The target is an EfeO-type cupredoxin-like domain-containing protein from Bacteroidota; its residues are written without a prefix: MACTSQKDSNKETQEAVHTATTQKVVIENMQFNPGQVTLMPGDTVLFINKDIVAHNVTEENKAWASPNLPANQEFKIKVDTSFNYFCSLHPVMKGKVIVEN

The starting binder is an antibody Fv, its heavy chain marked H: and its light chain L:, each numbered sequentially from its own first residue: VH: DVQLQESGPSLVKPSQTLSLTCSVTGDSITKDLWSWIRKFPGNRLEYMGYVDPDGITLYNPSLKSRISITRDTSKNQYYLDLNSVTTEDTATYYCANLNRDYWGQGTLVTVSA VL: DIVLTQSPATLSVTPGNSVSLSCRASQSVKNSLHWYQQKSHESPRLLIKFASERLSGIPSRFSGSGSGTDFTLSINSVETEDFGMYFCQQVQSDVLTFGGGTKLEIK

This is the structural model for those sequences.
Amino acid sequence: MACTSQKDSNKETQEAVHTATTQKVVIENMQFNPGQVTLMPGDTVLFINKDIVAHNVTEENKAWASPNLPANQEFKIKVDTSFNYFCSLHPVMKGKVIVEN
Amino acid sequence: DVQLQESGPSLVKPSQTLSLTCSVTGDSITKDLWSWIRKFPGNRLEYMGYVDPDGITLYNPSLKSRISITRDTSKNQYYLDLNSVTTEDTATYYCANLNRDYWGQGTLVTVSA
Amino acid sequence: DIVLTQSPATLSVTPGNSVSLSCRASQSVKNSLHWYQQKSHESPRLLIKFASERLSGIPSRFSGSGSGTDFTLSINSVETEDFGMYFCQQVQSDVLTFGGGTKLEIK
């Protein structure tokens, strides 16, 4: 039996086989670089602090936050929904994660 | 190009306040961290502190009761005040943006009666 | 505070020879250690970030190695322009500290 139309099955299967990716955000010069990333559900964002002072990644409503990250420390987060974030130690530093299908 | 230039007196008497200005061109002091560092006779470097984009400061604890870092964003300048100086405060003072490795030329301040 | 001890205090070398400068931290700084050069009458200049990451424009004869508490700056085939002071700096803690420096001078 041909399962659903080959076109629909192939598209659904390809999306189900999507290999999760990791996007890097470098924290340097008091900025998140890039300031915005676009991902798919299940992808990961890796933050790495390349500044000489500590930073963190705090959801805009403070629903969650990374630990403070000294120089060269990392924070990973798997993303399913879009969010805005900032560094609570340096609130002018803002960033955005956009999750699209 | 970004340039930093220290200015202020080269001689200060003990118990007075050492006051220096860092004039910045080519970048805004409202971005990134802006620091003061000093180099003593004998070549020892000491990190003194910074001011951040929100105007919040962090000071070396060894200086915390004596140091003040302020800024005037309309002049694109930031300042060092070090109170109650002694001869042990004789040093070359640098303003710097350490993230970007930008330094002023340094200014020697001698504390002497 | 994290104390950084540099050795030797002075290193005399004939140009063309290679040298190693040591920096030892009083506690682990992982790889959060930087190396600066300061020539006479100049401001400090960053050479190496995070133990081993050479900055753009720094000659390849400079390299950094180590992690934790023991770090080395190596200069292969020293040139006359390399003489001056070398400082290590830790950025692991909010209280940034520098090592006491090594003076590299002509033999």

Every structure, contact and outcome below was computed, by comparing the interface scores a structure prediction model gave to each design; nothing was measured.

The first design carried two substitutions, H:Asp54Thr in CDR-H2 and H:Asn99Glu in CDR-H3. In the starting binder, H:Asp54 lay against target Val92, while H:Asn99 hydrogen-bonded to the side chain of Asp51 and the backbone of Ile52. H:Asp54Thr with H:Asn99Glu — predicted call: worse. The starting binder therefore remained the working design. Neither new side chain was placed with confidence, so their contacts are unknown. One plausible reason is that glutamate is larger than asparagine and may not fit where H:Asn99 made its two hydrogen bonds.

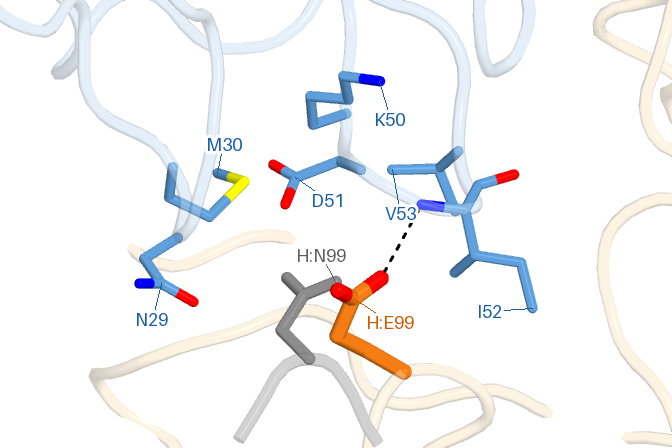
H:Asn99Glu in close-up, with the old side chain in gray, the new one in orange and target residues Asn29, Met30, Lys50, Asp51, Ile52 and Val53 in blue. Only one of the repeated predictions is pictured each time, with dashes for its possible hydrogen bonds; a bond that most other predictions lack is treated as absent in the text.

The next design combined H:Leu33Ile in CDR-H1 with H:Arg100Thr in CDR-H3. H:Leu33 packed against target Met30 and Val53, and H:Arg100 only grazed Asn29. The predicted outcome of this pair for engagement of the target was a loss, and the working design stayed as it was. The model gave no reliable position for either replacement. Isoleucine is as greasy as leucine but branched differently, so a change of shape may have mattered; the arginine's loss may have contributed too.

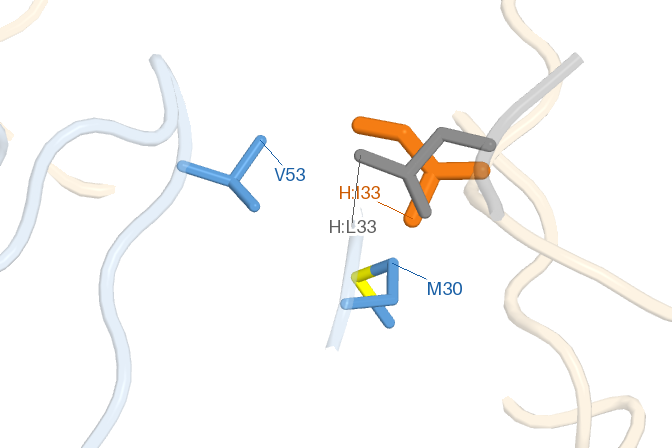
H:Leu33Ile in close-up, with target residues Met30 and Val53.

Then came H:Asp52Val in CDR-H2 and L:Asp94Tyr in CDR-L3. Both aspartates sat at the margins: H:Asp52 made slight contact with target His90, and L:Asp94 with Ala54. Once the two substitutions were introduced, the binder became, by prediction, a weaker binder. They were not kept. Neither new residue could be located confidently, and the faint original contacts do not explain the result.

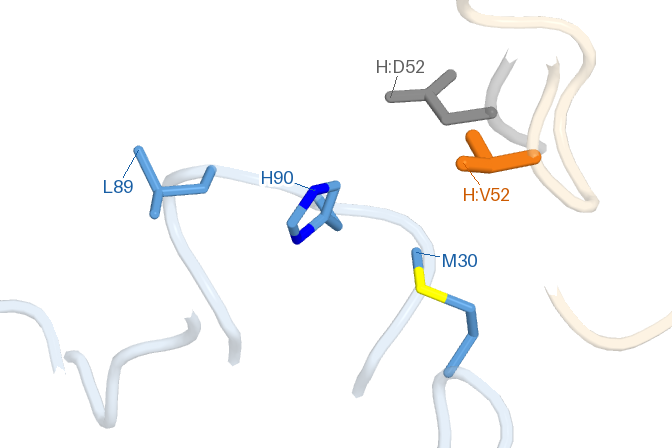
H:Asp52Val in close-up, with target residues Met30, Leu89 and His90.

The following design took L:Phe50Leu in CDR-L2 and L:Gln92Glu in CDR-L3. L:Phe50 covered target Lys50, Ala71 and Asn72 with its aromatic ring, whereas L:Gln92 made only light contact with Pro70 and Ala71. Carrying both substitutions, the binder was predicted to be impaired in binding relative to the working design, which went forward unaltered. The new side chains had no dependable placement. Leucine is smaller than phenylalanine and lacks its flat ring, so it probably covers less of this patch, though the glutamate may share the blame.

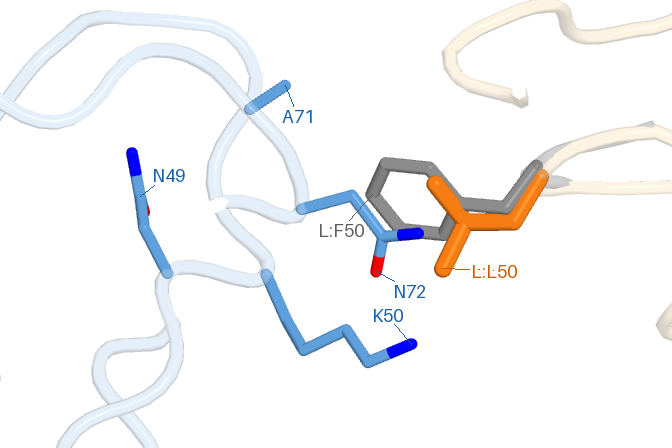
L:Phe50Leu in close-up, laid onto the earlier design's pose, with target residues Asn49, Lys50, Ala71 and Asn72.

Next, H:Asp32Arg in CDR-H1 was paired with L:Gln92Trp in CDR-L3. H:Asp32 packed on target Asn29 and Met30; L:Gln92 still touched Pro70 and Ala71 only lightly. Here is the predicted call for the pair: binding was up. Both substitutions entered the working design. In the model, H:Arg32 hydrogen-bonded to the backbone of Asn29 and to Gln31 while also packing on Asn29. L:Trp92 packed on Pro70 and Gln73, and H:Asn99 gained packing on Asp51. The likely reason is reach: both new side chains are larger and touch target residues the old ones did not. Which contributed more cannot be told.

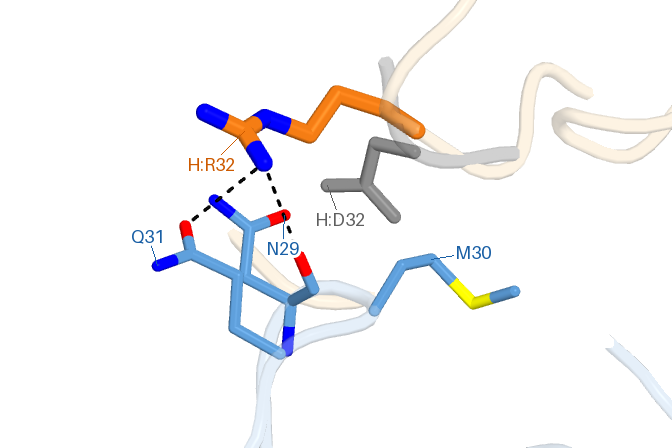
H:Asp32Arg in close-up, with target residues Asn29, Met30 and Gln31.

On that background, H:Asp54Asn in CDR-H2 was tried with L:Lys30Arg in CDR-L1. H:Asp54 packed on target Val92, and L:Lys30 brushed Gln73. H:Asp54Asn with L:Lys30Arg — predicted call: no difference. The working design was left alone. Yet both new residues gained a modelled hydrogen bond, H:Asn54 to the backbone of Leu89 and L:Arg30 to Gln73. Perhaps these bonds merely replaced favorable interactions with water, which would leave little net gain.

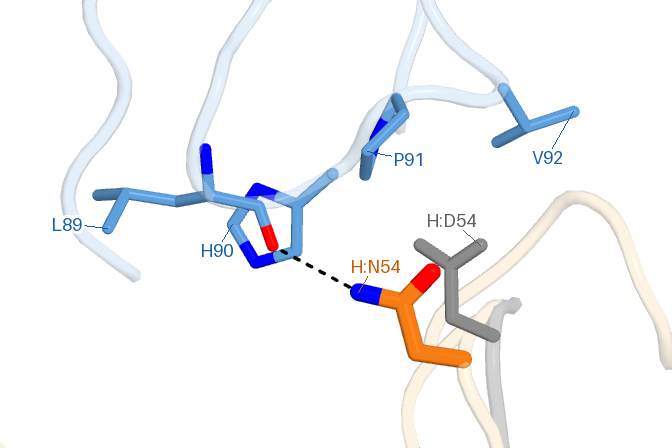
H:Asp54Asn in close-up, with target residues Leu89, His90, Pro91 and Val92.

Two neighbors in CDR-H3 were then changed together, H:Asn99Trp and H:Arg100Ile. H:Asn99 held target Asp51 and the backbone of Ile52 by hydrogen bonds and packed on Asp51. H:Arg100 now packed on Glu28 and Asn29 and formed a salt bridge with Glu28. The predicted outcome of the pair for engagement of the target was a large loss, so neither was adopted. The new side chains were not confidently placed. Isoleucine has no charge with which to pair with Glu28, and tryptophan is far bulkier than asparagine; either could have been costly.

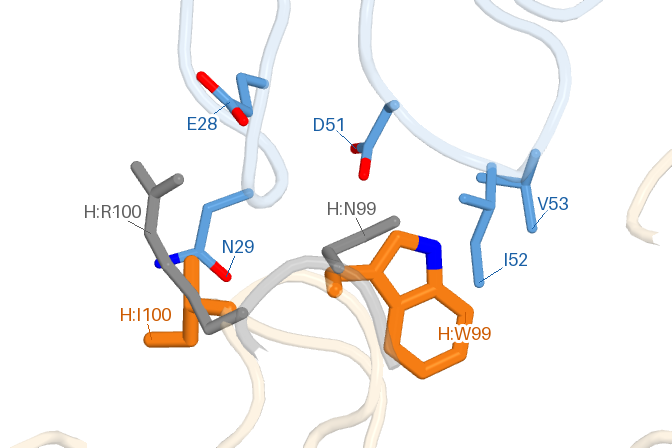
H:Asn99Trp and H:Arg100Ile in close-up, with target residues Glu28, Asn29, Asp51, Ile52 and Val53.

The next design joined H:Asn97Asp in CDR-H3 to L:Lys49Ala in the light-chain framework. H:Asn97 made marginal contact with target Asn29, while L:Lys49 formed a salt bridge with Glu28. Once both were introduced, the binder became a much weaker binder by prediction, and the working design was retained. Neither replacement had a trustworthy pose. Alanine is uncharged and cannot keep the salt bridge, which probably accounts for part of the drop, but H:Asn97Asp was never tested apart from it.

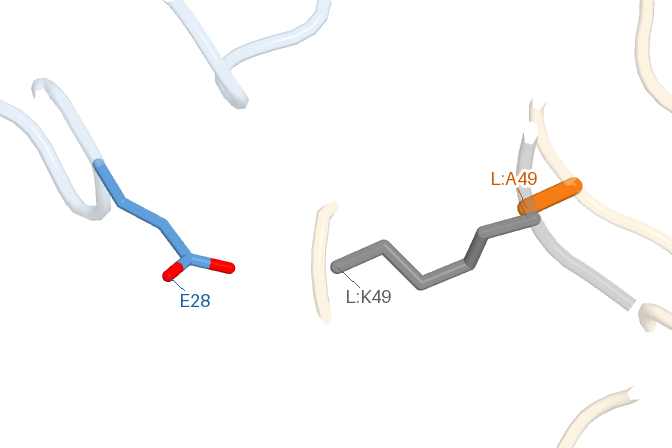
L:Lys49Ala in close-up, with target residue Glu28.

Two CDR-H2 positions followed, H:Tyr50Ser and H:Pro53Thr. H:Tyr50 packed on target Val53, and H:Pro53 on Met30 and Val92. Carrying these substitutions, the binder was predicted to be greatly impaired in binding relative to the working design, which did not change. The model could not settle the new side chains. Serine and threonine are both more polar than greasy, and serine is also much smaller than tyrosine, so they probably suit these nonpolar target residues less well.

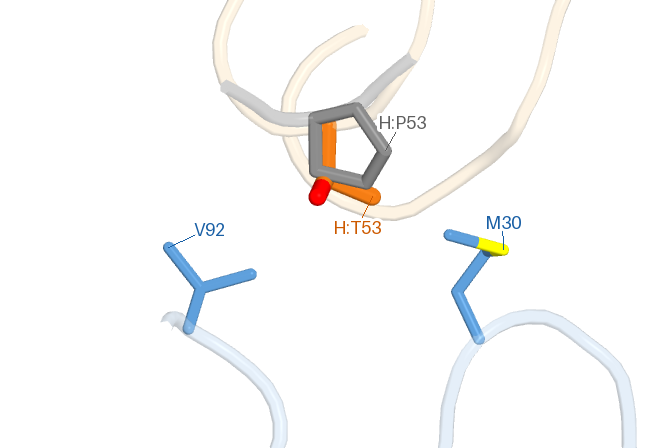
H:Pro53Thr in close-up, laid onto the earlier design's pose, with target residues Met30 and Val92.

Attention moved to the light chain, with L:Ser32Ala in CDR-L1 and L:Leu96Phe in CDR-L3. L:Ser32 hydrogen-bonded to the backbone of target Ala71, and L:Leu96 packed on Ile52. Here is the predicted call for the two: binding was up, and both were carried forward. L:Ala32 kept only a faint contact with Ala71, so that hydrogen bond was gone. L:Phe96 packed on Val53 as well as Ile52, and H:Leu33 gained contact with Ile52. The larger nonpolar surface at L:96 may have outweighed the lost bond, though the pair was not separated.

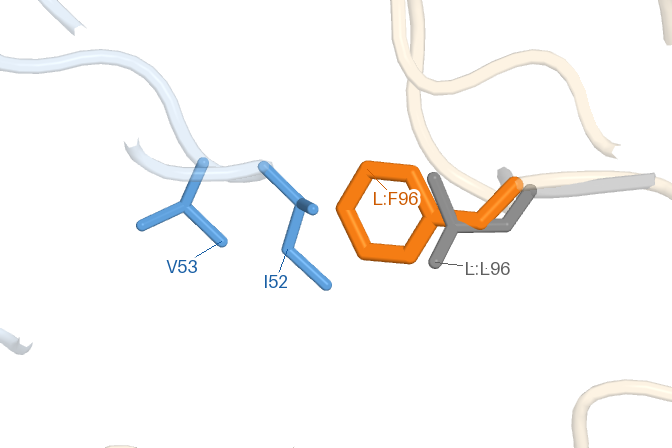
L:Leu96Phe in close-up, with target residues Ile52 and Val53.

H:Asp52His in CDR-H2 was next, alongside L:Phe50Leu in CDR-L2. H:Asp52 now packed on target His90, and L:Phe50 still covered Lys50, Ala71 and Asn72. H:Asp52His with L:Phe50Leu — predicted call: much worse. Both were dropped. No confident contacts were available for either. The smaller, non-aromatic leucine may again have left its patch poorly covered, but the histidine's share is unknown.

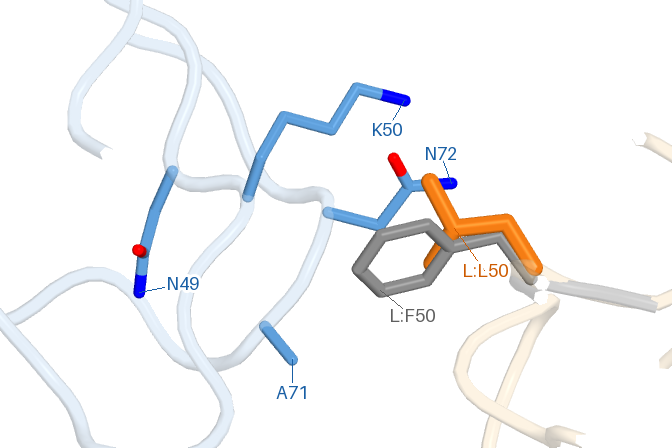
L:Phe50Leu in close-up, laid onto the earlier design's pose, with target residues Asn49, Lys50, Ala71 and Asn72.

The next pair was H:Arg32Asn in CDR-H1 and H:Asn99Lys in CDR-H3. H:Arg32 bonded to the backbone of target Asn29 and to Gln31, and packed on Asn29. H:Asn99 kept its hydrogen bonds to Asp51 and the backbone of Ile52. The predicted outcome for engagement of the target was a large loss, and the working design stood. The new positions were uncertain. Asparagine is shorter than arginine and may not reach as far. Lysine could in principle attract Asp51, so charge alone does not explain the result; its greater length may not suit the site.

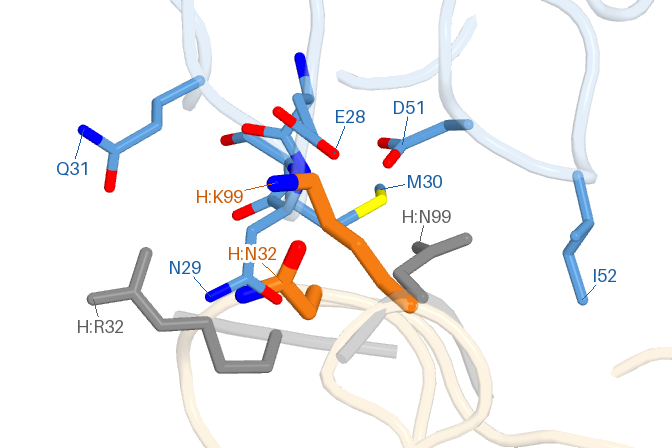
H:Asn99Lys and H:Arg32Asn in close-up, laid onto the earlier design's pose, with target residues Glu28, Asn29, Met30, Gln31, Asp51 and Ile52.

Two light-chain aromatics were then altered at once, L:Phe50Ser in CDR-L2 and L:Phe96Val in CDR-L3. L:Phe50 packed on target Lys50, Ala71 and Asn72, and L:Phe96 on Ile52 and Val53. Once these were introduced, the binder became a far weaker binder by prediction, and neither was kept. Their poses could not be trusted, but both replacements are much smaller than phenylalanine, so lost packing is a reasonable inference.

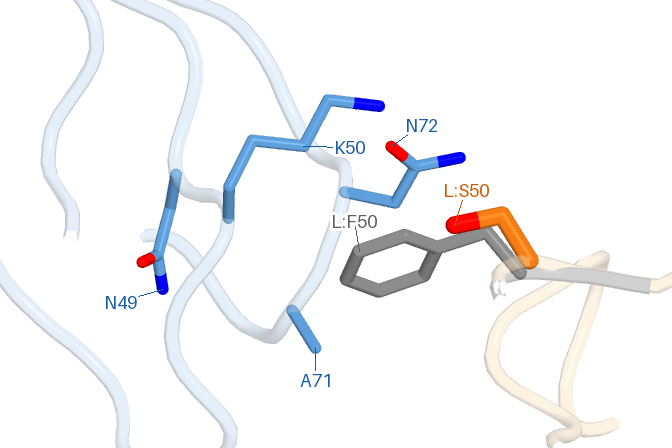
L:Phe50Ser in close-up, laid onto the earlier design's pose, with target residues Asn49, Lys50, Ala71 and Asn72.

H:Arg32Gly in CDR-H1 came next, together with L:Phe50Leu in CDR-L2. The arginine bridged to target Asn29 and Gln31; the phenylalanine lay over Lys50, Ala71 and Asn72. Carrying both substitutions, the binder was predicted to be severely impaired in binding relative to the working design, which was kept. Neither new residue was confidently modelled. Glycine has no side chain to replace the arginine's contacts, and leucine offers less surface than phenylalanine, so both may have contributed.

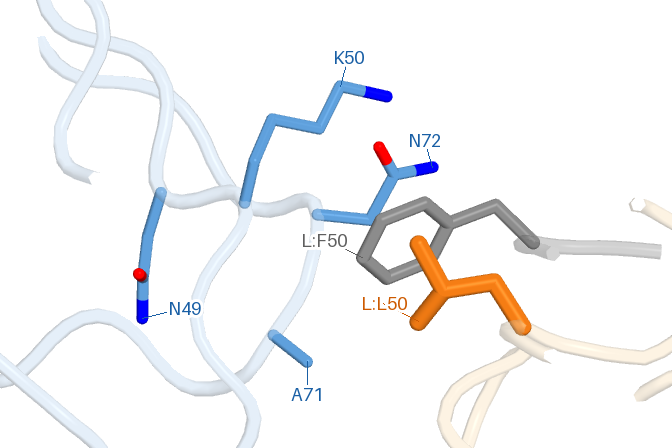
L:Phe50Leu in close-up, with target residues Asn49, Lys50, Ala71 and Asn72.

The following design set H:Arg32Glu in CDR-H1 beside L:Phe96Trp in CDR-L3. The old residues were the arginine contacting target Asn29 and Gln31, and the phenylalanine packed on Ile52 and Val53. Here is the predicted call: binding was down, and the working design persisted. H:Glu32 made only slight contact with Asn29 and Met30. L:Trp96 kept the packing on Ile52 and Val53 and added a hydrogen bond to the backbone of Ile52. Elsewhere, H:Asn99 gained packing on Ile52, but H:Leu33 lost its contact there and H:Asn97 lost a hydrogen bond to Asn29. Glutamate is shorter than arginine and oppositely charged, so the weakened contacts at H:32 are the likelier cause.

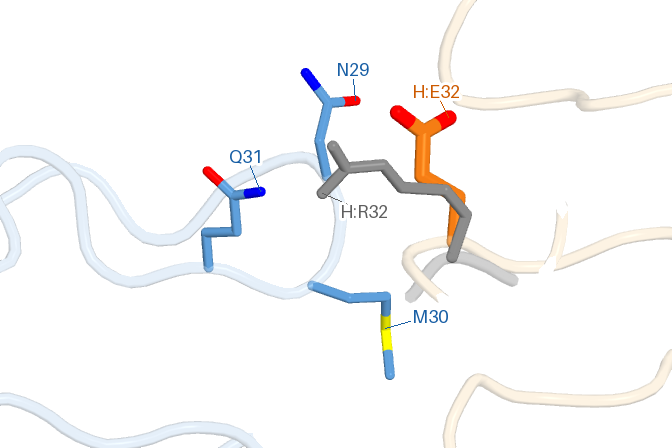
H:Arg32Glu in close-up, with target residues Asn29, Met30 and Gln31.

H:Asp54Asn in CDR-H2 was tried once more, this time with L:Asn31Ser in CDR-L1. H:Asp54 now lightly touched target His90, Pro91 and Val92, and L:Asn31 lightly touched Asn72. H:Asp54Asn with L:Asn31Ser — predicted call: better. Both joined the working design. H:Asn54 hydrogen-bonded to the backbone of Leu89, L:Ser31 still only skimmed Asn72, and H:Arg32 lost its hydrogen bond to Gln31. The new bond may have helped, but the same asparagine had made it earlier without a predicted gain, so the contacts do not fully explain the improvement.

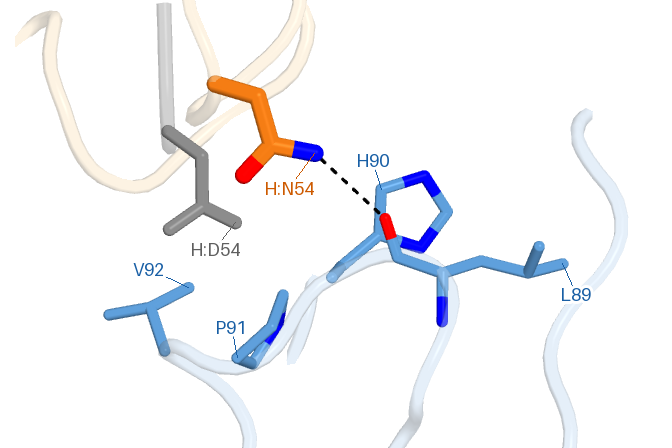
H:Asp54Asn in close-up, with target residues Leu89, His90, Pro91 and Val92.

From there, H:Leu33Val in CDR-H1 was combined with H:Asn54Phe in CDR-H2. H:Leu33 packed on target Met30, Ile52 and Val53, and H:Asn54 held the backbone of Leu89. The predicted outcome for engagement of the target was a large loss, and the working design was unchanged. H:Val33 kept Met30 and Val53 but not Ile52. H:Phe54 packed on His90, Pro91 and Val92 but gave up the hydrogen bond. H:Arg32 also lost its packing on Asn29 and Gln31, and H:Pro53 its packing on Val92. Valine's shorter side chain probably explains the missing Ile52 contact; the bulky phenylalanine may have disturbed its surroundings.

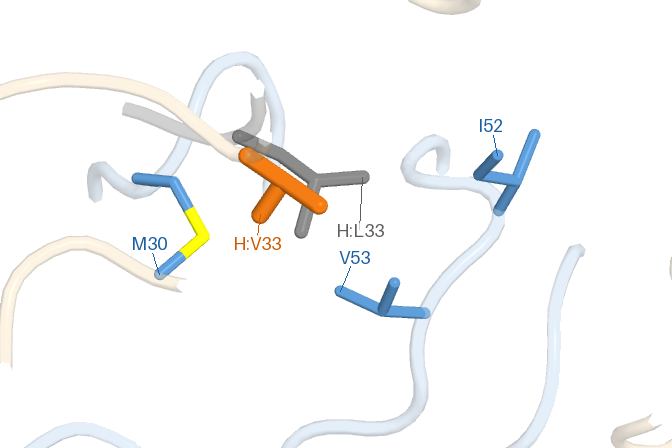
H:Leu33Val in close-up, with target residues Met30, Ile52 and Val53.

Another design paired H:Arg32Asp in CDR-H1 with L:Phe96Leu in CDR-L3. H:Arg32 bonded to the backbone of target Asn29 and packed on Asn29 and Gln31, while L:Phe96 packed on Ile52 and Val53. Once both were introduced, the binder became a far weaker binder by prediction, and they were rejected. H:Asp32 still packed on Asn29 but not Gln31, and L:Leu96 barely met Ile52. L:Ser31 gained a hydrogen bond to Asn72, yet H:Leu33 lost Ile52, H:Pro53 lost Val92 and H:Asn54 lost its bond to Leu89. Both replacements are smaller, which fits the reduced contact.

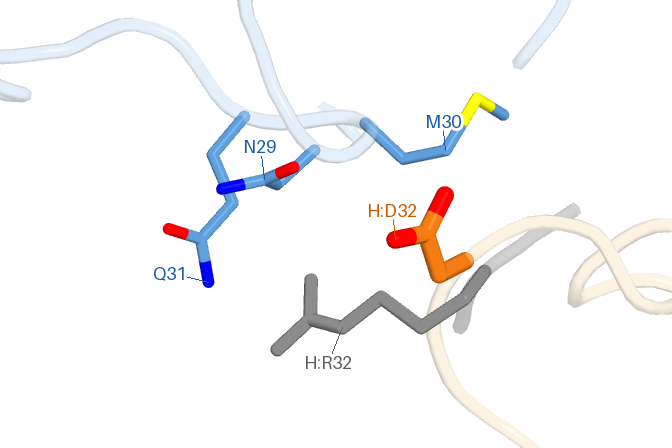
H:Arg32Asp in close-up, with target residues Asn29, Met30 and Gln31.

The overall best was thus the working design carrying H:Asp32Arg, H:Asp54Asn, L:Asn31Ser, L:Ser32Ala, L:Gln92Trp and L:Leu96Phe. It was predicted to be far better than the starting binder, with moderate confidence in its interface: VH: DVQLQESGPSLVKPSQTLSLTCSVTGDSITKRLWSWIRKFPGNRLEYMGYVDPNGITLYNPSLKSRISITRDTSKNQYYLDLNSVTTEDTATYYCANLNRDYWGQGTLVTVSA VL: DIVLTQSPATLSVTPGNSVSLSCRASQSVKSALHWYQQKSHESPRLLIKFASERLSGIPSRFSGSGSGTDFTLSINSVETEDFGMYFCQQVWSDVFTFGGGTKLEIK

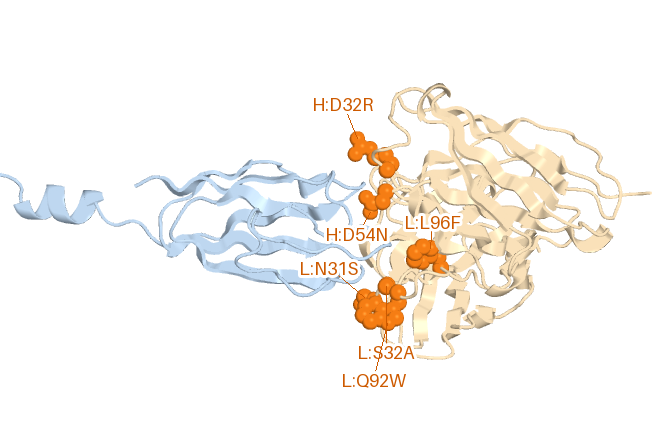
The whole final complex, with the target in pale blue, the binder in pale orange and the side chains that differ from the start as orange spheres.

For this target, the predictions favor a greasy center with polar and charged contacts around it. Target Met30, Ile52 and Val53 are met by H:Leu33, H:Tyr50, H:Pro53, H:Leu98, L:Val91 and L:Phe96. Leucine was preferred at H:33 over isoleucine or valine, and phenylalanine at L:96 over leucine, valine or tryptophan, although every one of those comparisons included a second substitution. L:Phe50 has the most consistent support: leucine or serine there accompanied a predicted loss each time, so a large aromatic looks best over Lys50, Ala71 and Asn72. L:Trp92 adds broad contact with Pro70 and Gln73.

Around that center, a long, positively charged arginine is favored at H:32 beside Asn29 and Gln31, and a compact asparagine at H:99 beside Asp51 and Ile52. H:Asn54 can reach the backbone of Leu89, but its benefit remains uncertain. Positive charge at L:49, facing Glu28, and negative charge at L:53, facing Lys50, both match the target, though the latter was never varied. What to avoid, as far as these paired tests can show, is shrinking the aromatics, trading H:Arg32 for a short or acidic residue, or putting something larger at H:99. Added contacts alone are no guarantee: H:Phe54 and L:Trp96 both made new ones in designs predicted to bind less well.